Nanobody replacements against a Micromonospora MarR family regulator

Target, a MarR family winged helix-turn-helix transcriptional regulator from Micromonospora: MPETPTAAETFAGLVRVVHLISLAGAQELRTHGLTPAQYQVLVLLHRRPRATQRELTDALGVTKGNVSQLLSRLAEARLLDRTPEGAANRIGLTDRGRQLIRELIPAHQEFLTRSFSALNDEELGTLARLVAKLESRL

Starting nanobody: QVQLVESGGGLVQAGGSLRLSCAASRSILRYYDIGWYRQAPGKQRELVADIMPGFKPFYADSVKGRFTIARDNAKNTAYLQMNSLKPEDTAVYYCNAQRRGNPGYDLWGQGTQVTVSS

Structure prediction before any mutation:
């Protein structure tokens, strides 16, 4: 008979599931030529269409050097460009970048839907409620 | 149908503070990208601040250090605390909520006027 799991066993399971989904998600993004960090920049620019590098750095919570490299690689791929505005550059998606991210956001959400497909709607709802319950006490 | 209602705008002296609220008609804001936009007369609407799940809060450079965005999931309400207000902050402020993956289904409030006198 299966024993009732401990909190530690449950936590280890959660860590494994998050890790496996994250690894598969990075692989899914790579089929579109992107790293997870590059995808995050495109998602931010989709909502924040004239951001400065400082604004992106603050939102991502990473070093200024890391953001500069991400922006340079995305500019080389012609997914974003920089436009001077006073002392700062405004960063925006190109037409190509906008078209790509409009397709990628739903595709990545569909990937997440498939990742939870072992759960029916009731089970997913229960999991979401339990996660929220834990979150409220932390 | 989910509705967003802003409140908390008004007339305030330069250097003053206001707190804007954005209440949703259903318990949904935990899962949405939530933003505050503003539009001054004759200008385009601009993003002021947002909270997106998985990212730190965003603030436009013009308001960073003065404005704070927050979400209270228990009250299903988002807030924009605006301190050290300047006349150039005068605008209609709009709350926006968008569920990622459904880009055509943005929710917008009606807007609330903020006027900062010198």
């Amino acid at each position: 008979m299966p024993e009732t799991p401990t909190a530690a066993e449950t936590f280890a399971g959660l860590v494994r599931v998050v890790h496996l989904i994250s690894l598969a998600g990075a692989q899914e993004l790579r089929t579109h030529g992107l790293t997870p960090a590059q995808y995050q920049v495109l998602v931010l620019l989709h909502r924040r269409p004239r951001a400065t590098q400082r604004e992106l750095t603050d939102a991502l919570g990473v070093t200024k050097g890391n953001v500069s490299q991400l922006l340079s690689r995305l500019a080389e791929a012609r997914l974003l460009d920089r436009t001077p505005e006073g002392a700062a550059n405004r960063i925006g998606l190109t037409d190509r970048g906008r078209q790509l991210i409009r397709e990628l956001i739903p595709a990545h959400q569909e990937f997440l839907t498939r990742s939870f497909s072992a759960l029916n709607d009731e089970e997913l709802g229960t999991l979401a409620r339990l996660v929220a319950k834990l979150e409220s006490r932390l | 149908q989910v509705q967003l209602v802003e409140s908390g705008g008004g007339l305030v002296q330069a250097g003053g503070s206001l707190r804007l609220s954005c209440a949703a008609s259903r318990s949904i804001l935990r899962y949405y990208d939530i933003g505050w936009y503003r539009q001054a007369p004759g200008k385009q609407r601009e993003l002021v601040a947002d909270i997106m799940p998985g990212f730190k809060p965003f603030y436009a450079d013009s308001v960073k250090g003065r404005f704070t965005i927050a979400r209270d999931n228990a009250k299903n309400t988002a807030y924009l605390q605006m301190n050290s207000l300047k006349p150039e902050d005068t605008a209609v402020y709009y709350c926006n909520a968008q569920r990622r993956g459904n880009p055509g289904y943005d929710l917008w409030g009606q807007g609330t006027q903020v006027t900062v006198s010198s």

The site lay mostly on the target's helices, covering Q40 to R48, R54 to G61 and R102 to Q109, with A128, A132 and E135 further along the chain. It mixed hydrophobic side chains with both positive and negative charges. Nanobody residues are numbered sequentially, not by an antibody scheme.

Every structure and binding outcome here was computed, and none was measured. Each mutant was made from the running best and compared with it. At first that was the starting nanobody, which could not be placed reliably on the target.

The first mutant, F55Y with K56I in CDR2, left predicted affinity about the same. It added a hydroxyl to a ring and swapped a positive charge for a branched hydrocarbon, but the binding mode stayed uncertain.

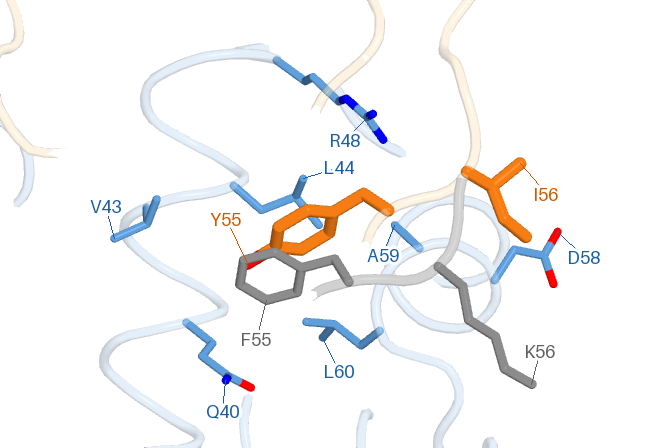
F55Y and K56I with target Q40, L44, R48 and A59, showing old side chains in gray, new ones in orange and target residues in blue. Each close-up shows one of several predicted models, with close polar atoms joined by dashes; some don't hold up in repeat predictions, and the text doesn't count them.

F58I in CDR2 with R100V in CDR3 also made little difference to predicted binding. A ring and a long positive side chain gave way to smaller aliphatic ones, again without a trustworthy placement.

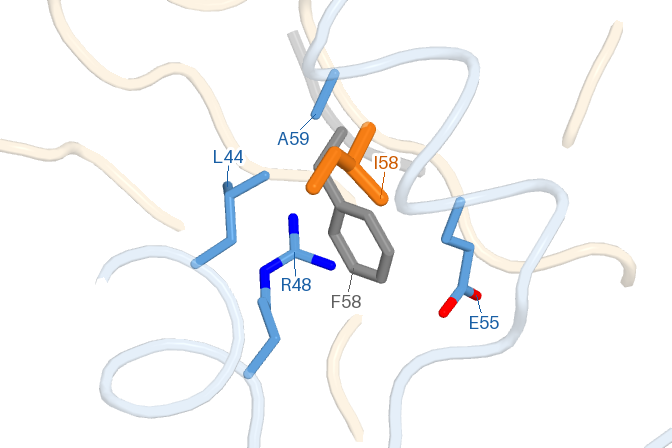
F58I with target L44, R48, E55 and A59.

M52E with F55G was predicted to weaken binding. CDR2 lost two hydrophobic side chains and gained a charge and a flexible glycine. Losing nonpolar surface may have mattered, though no dependable contacts were available to show it.

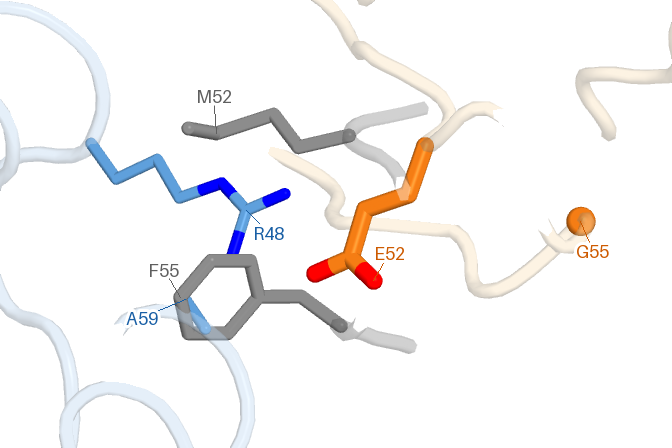
M52E and F55G with target R48 and A59, the old binder overlaid on the new pose.

With I34D in CDR1 and F58H in CDR2, predicted affinity was lower. Position 34 usually points into a nanobody's core, where an aspartate would be costly, but the model was too uncertain to blame either replacement.

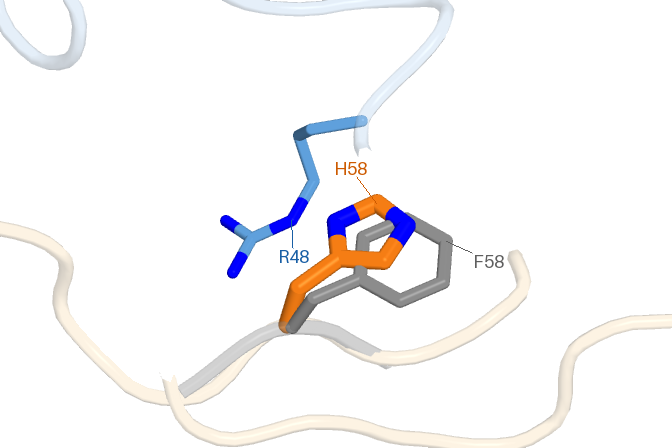
F58H with target R48, the old binder overlaid on the new pose.

R30K in CDR1 with Y59M in CDR2 was predicted to diminish binding. The first kept a positive charge while giving up arginine's broad hydrogen-bonding group, and the second removed an aromatic ring. The docking remained unresolved.

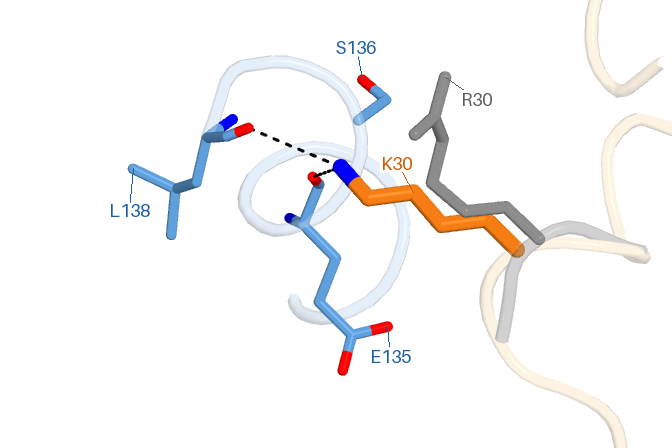
R30K with target E135, S136 and L138, the old binder overlaid on the new pose.

When R30K was paired with G101S in CDR3, the modelled interaction again got weaker, with no reliable placement. Two losses sharing R30K suggested that arginine suited this position better, although the lysine was never tested alone.

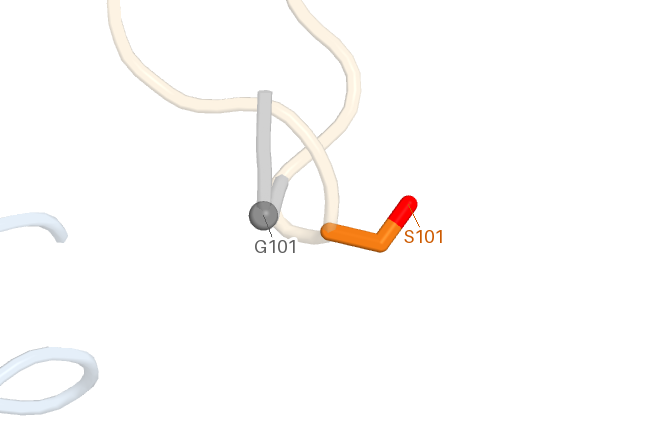
G101S with no target residue close enough to draw, the old binder overlaid on the new pose.

D50Q with F58V lowered predicted affinity. CDR2 gave up a negative charge and a ring, either of which could be useful against an arginine-rich site, but there were no credible contacts to check that against.

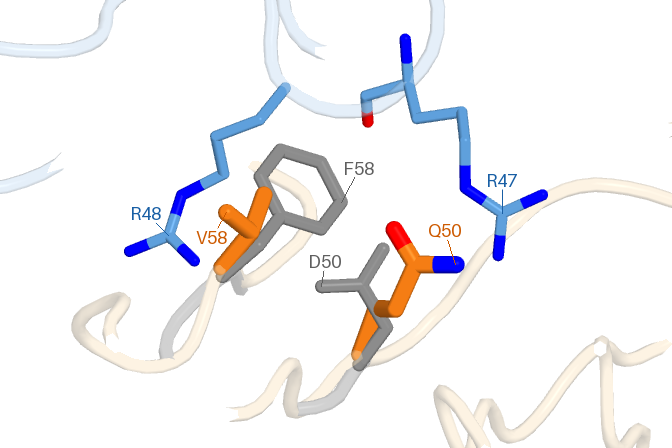
D50Q and F58V with target R47 and R48, the old binder overlaid on the new pose.

G35F in CDR1 with F55Y left the modelled interaction about as strong as before. This mutant did settle into a definite position, with the binder's F35 against target R47 and its Y55 against target Q40, L44 and L60. Rings suit both an arginine's flat face and leucine side chains, yet these contacts brought no clear gain, and the pair was not kept.

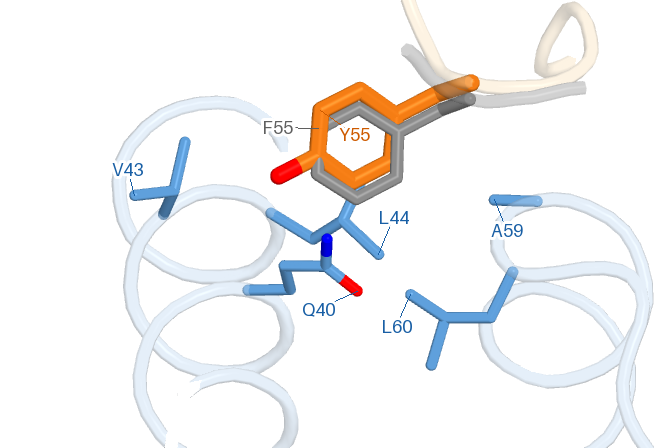
F55Y with target Q40, V43, L44, A59 and L60.

Y59N in CDR2 with R100K in CDR3 was predicted to weaken binding, and no interface could be read with confidence. As with Y59M, a loss came with removal of the binder's tyrosine, though each time alongside another replacement.

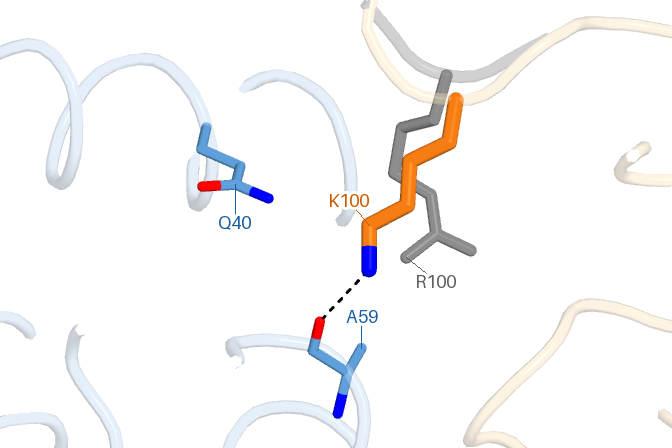
R100K with target Q40 and A59, the old binder overlaid on the new pose.

For F58E with P103F, predicted affinity was lower too. An acid replaced a CDR2 ring, and a bulky ring replaced a CDR3 proline. The uncertain model offered no explanation.

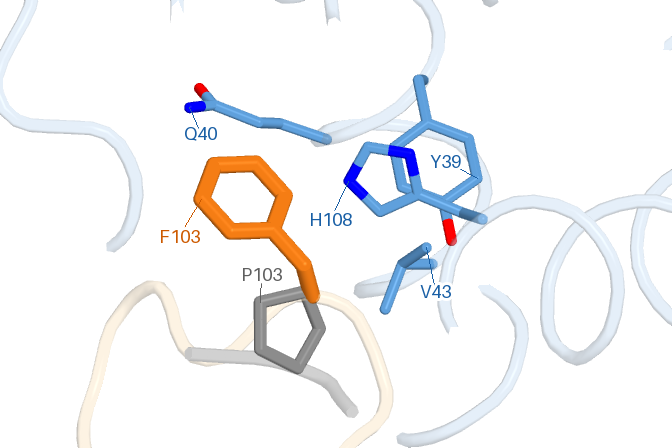
P103F with target Y39, Q40, V43 and H108, the old binder overlaid on the new pose.

R100F with Y105G, both in CDR3, had little effect on predicted binding. The nanobody took up a defined position, but its F100 only grazed target I105 and Q109, and its G105 made no lasting contact. The starting nanobody remained the running best.

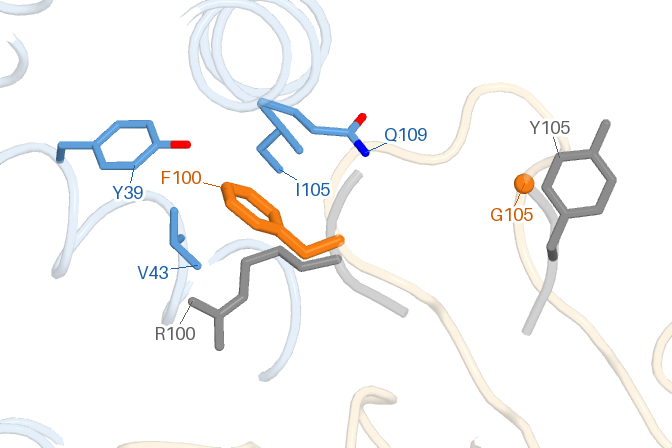
R100F and Y105G with target Y39, V43, I105 and Q109.

G54L in CDR2 with Q98W in CDR3 was predicted to boost binding. Where there had been no settled interface, the binder's W98 now lay against target H46 and R47, while its L54 had no consistent partner. A broad indole ring is well suited to histidine and arginine, so the tryptophan was the likelier cause, although the leucine could have helped by shaping its loop. Both were carried forward.

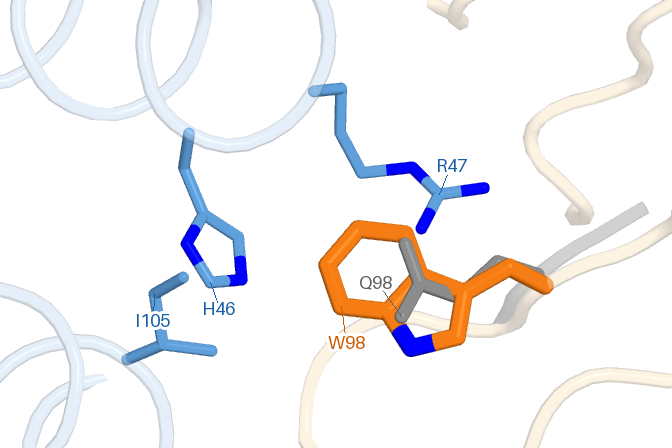
Q98W with target H46, R47 and I105.

M52W with F55D in CDR2 left predicted affinity roughly unchanged. The binder's M52 had touched target L44 and R47, and W52 touched L44, R48 and A59. Its F55 had covered target Q40, L44, A59 and L60, whereas D55 merely brushed target D58.

The whole nanobody shifted. Its R30 lost target A132 and a salt bridge to E135, and its K56 traded a backbone hydrogen bond to target R48 for a salt bridge to D58. Binder Y31 and L47 picked up target E135 and R48, respectively. Gains and losses apparently balanced, and the running best stayed.

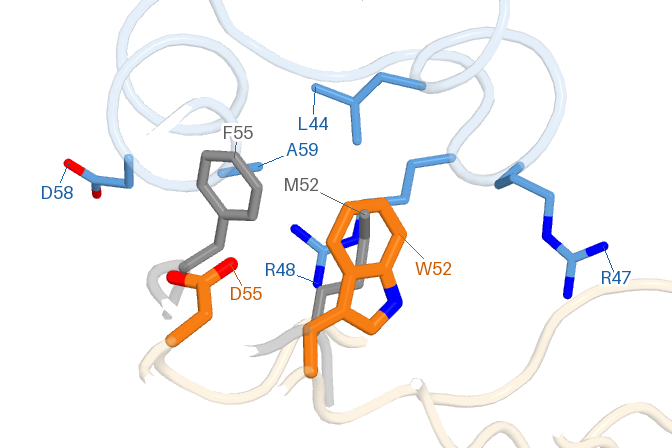
M52W and F55D with target L44, R47, R48, D58 and A59, the old binder overlaid on the new pose.

With K56N in CDR2 and G104D in CDR3, the modelled interaction got stronger. Like the lysine, the binder's N56 hydrogen-bonded through its backbone to target R48 and A59 and rested against A59. In place of the lysine's packing against target D58, it made a hydrogen bond to that residue's backbone, a good job for a short amide.

The binder's G104 had made no steady contact, but D104 formed a salt bridge with target R102. Next door, binder P103 gained contact with target R102, I105 and P106, while binder R100 lost its packing against target V43. Either new polar link could have contributed, and this mutant became the running best.

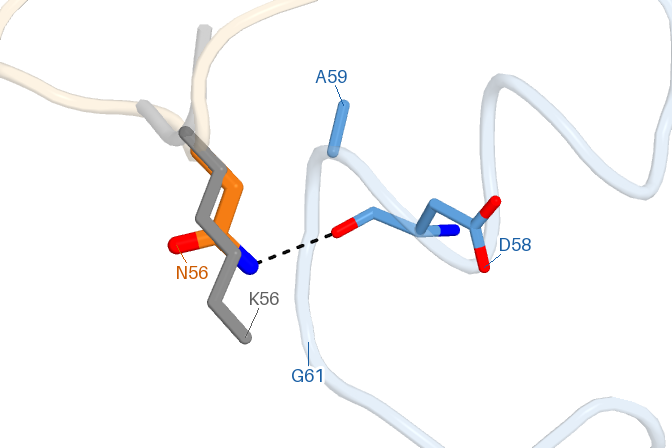
K56N with target D58, A59 and G61.

P53I in CDR2 with P103V in CDR3 was predicted to strengthen binding. Binder position 53 had no steady contact before or after. V103 kept the proline's contacts with target R102 and I105 but lost H46, including a backbone hydrogen bond, and P106. Binder F55 also lost target A59. The contacts did not explain the gain, though removing two prolines may have let the loops sit more comfortably. Both replacements were kept.

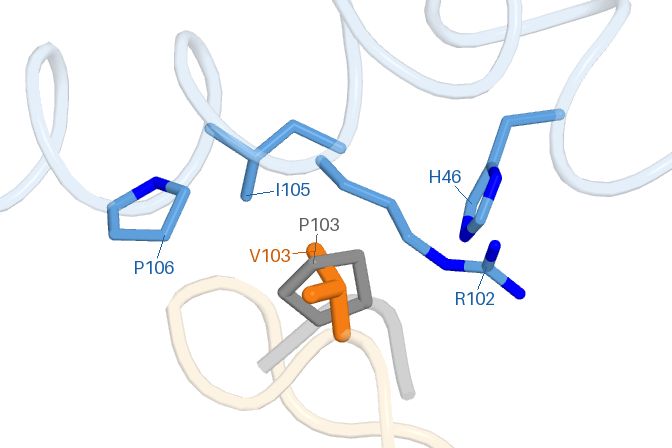
P103V with target H46, R102, I105 and P106.

M52F with R100F was predicted to diminish binding. The binder's M52 had reached target V43, L44, R47 and R48, but F52 met only L44 and R47. Its R100 had skimmed target V43, I105 and Q109, and F100 skimmed just Q109. Binder W98 lost target H46 and I105, and N96 lost its hydrogen bond to target R47.

A new salt bridge from binder D33 to target R47, and V103 reaching target H46 and P106, did not compensate. Flexible methionine may have fitted this pose better than a ring. The earlier tryptophan had been tolerated, but with a different partner replacement and a shifted pose.

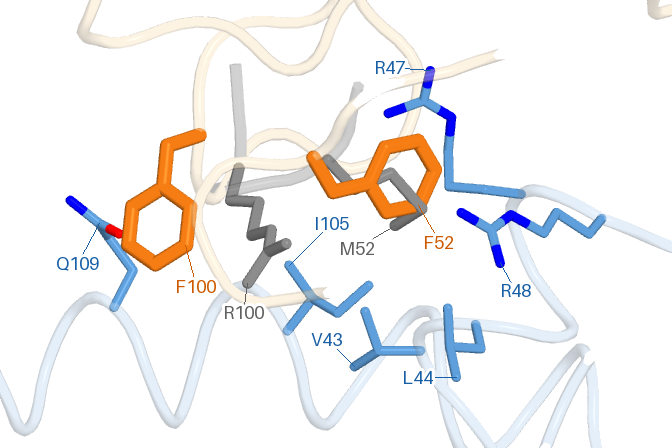
M52F and R100F with target V43, L44, R47, R48, I105 and Q109.

F58I with R100F left predicted binding about level. The binder's I58 kept the ring's contacts with target R48 and E55 and added A59, while F100 again only brushed target Q109. Binder F55 regained target A59, Y59 made a backbone hydrogen bond to target R54, and K64 formed a salt bridge with target D58. Against that, binder M52 lost target R48, and the hydrogen bonds from N56 to target R48 and N96 to target R47 disappeared.

The pair was not kept. Since R100F had now appeared in two neutral mutants, M52F looked the likelier source of the preceding loss.

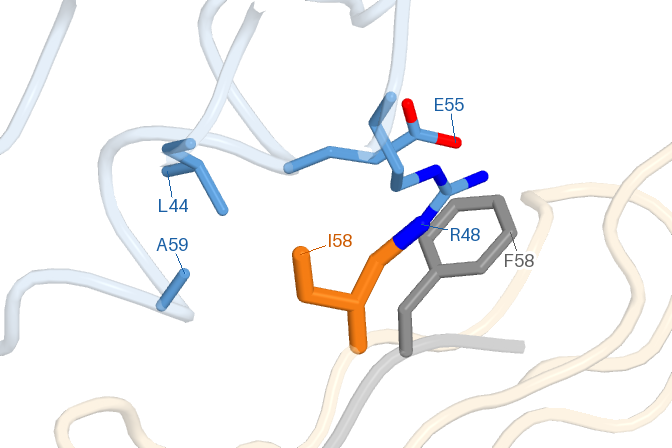
F58I with target L44, R48, E55 and A59.

The best design overall carried P53I, G54L, K56N, Q98W, P103V and G104D. Its predicted binding was far stronger than the start's, with moderate confidence in the modelled interface.

Final nanobody: QVQLVESGGGLVQAGGSLRLSCAASRSILRYYDIGWYRQAPGKQRELVADIMILFNPFYADSVKGRFTIARDNAKNTAYLQMNSLKPEDTAVYYCNAWRRGNVDYDLWGQGTQVTVSS

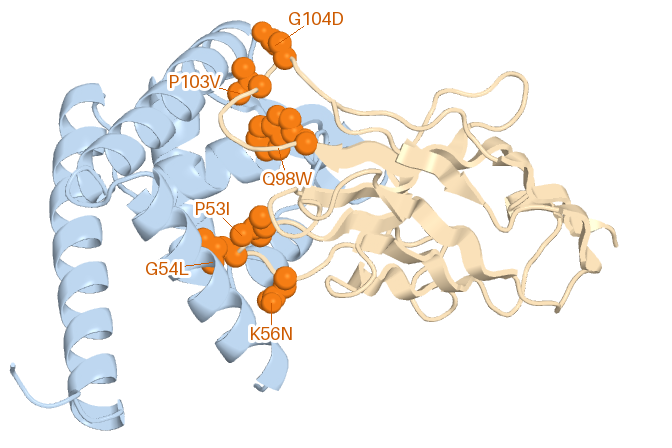
The whole final complex, with the target pale blue, the binder pale orange and side chains that differ from the start as orange spheres.

The predictions favored a binder that surrounded target R47 and R48 with both packing and polar partners. Target R47 had a large aromatic, binder W98, which also reached H46 and I105, along with a hydrogen bond from N96 and a salt bridge from D106. Target R48 had a salt bridge from binder D50 and nonpolar cover from L47 and F58. Beside them, a flexible methionine at binder 52 and a ring at 55 covered the target patch formed by V43, L44, L60 and Q40.

Around the edges, the models favored a short amide at binder 56 for the target backbone at D58 and A59, valine at 103 and an acid at 104 by target R102, and arginine at 30 for target E135. Binder D61 near target E55 and K64 near target R54 remained as untested like-charge pairings.

The predictions argued against lysine at binder 30, phenylalanine at 52, stripping hydrophobic character from 52 and 55 together, and losing Y59. They also disfavored histidine, glutamate or valine at 58, where isoleucine was tolerated, and showed no benefit from a ring at 100. Every replacement came in a pair, and most losses arose without a reliable pose, so these preferences remain inferences.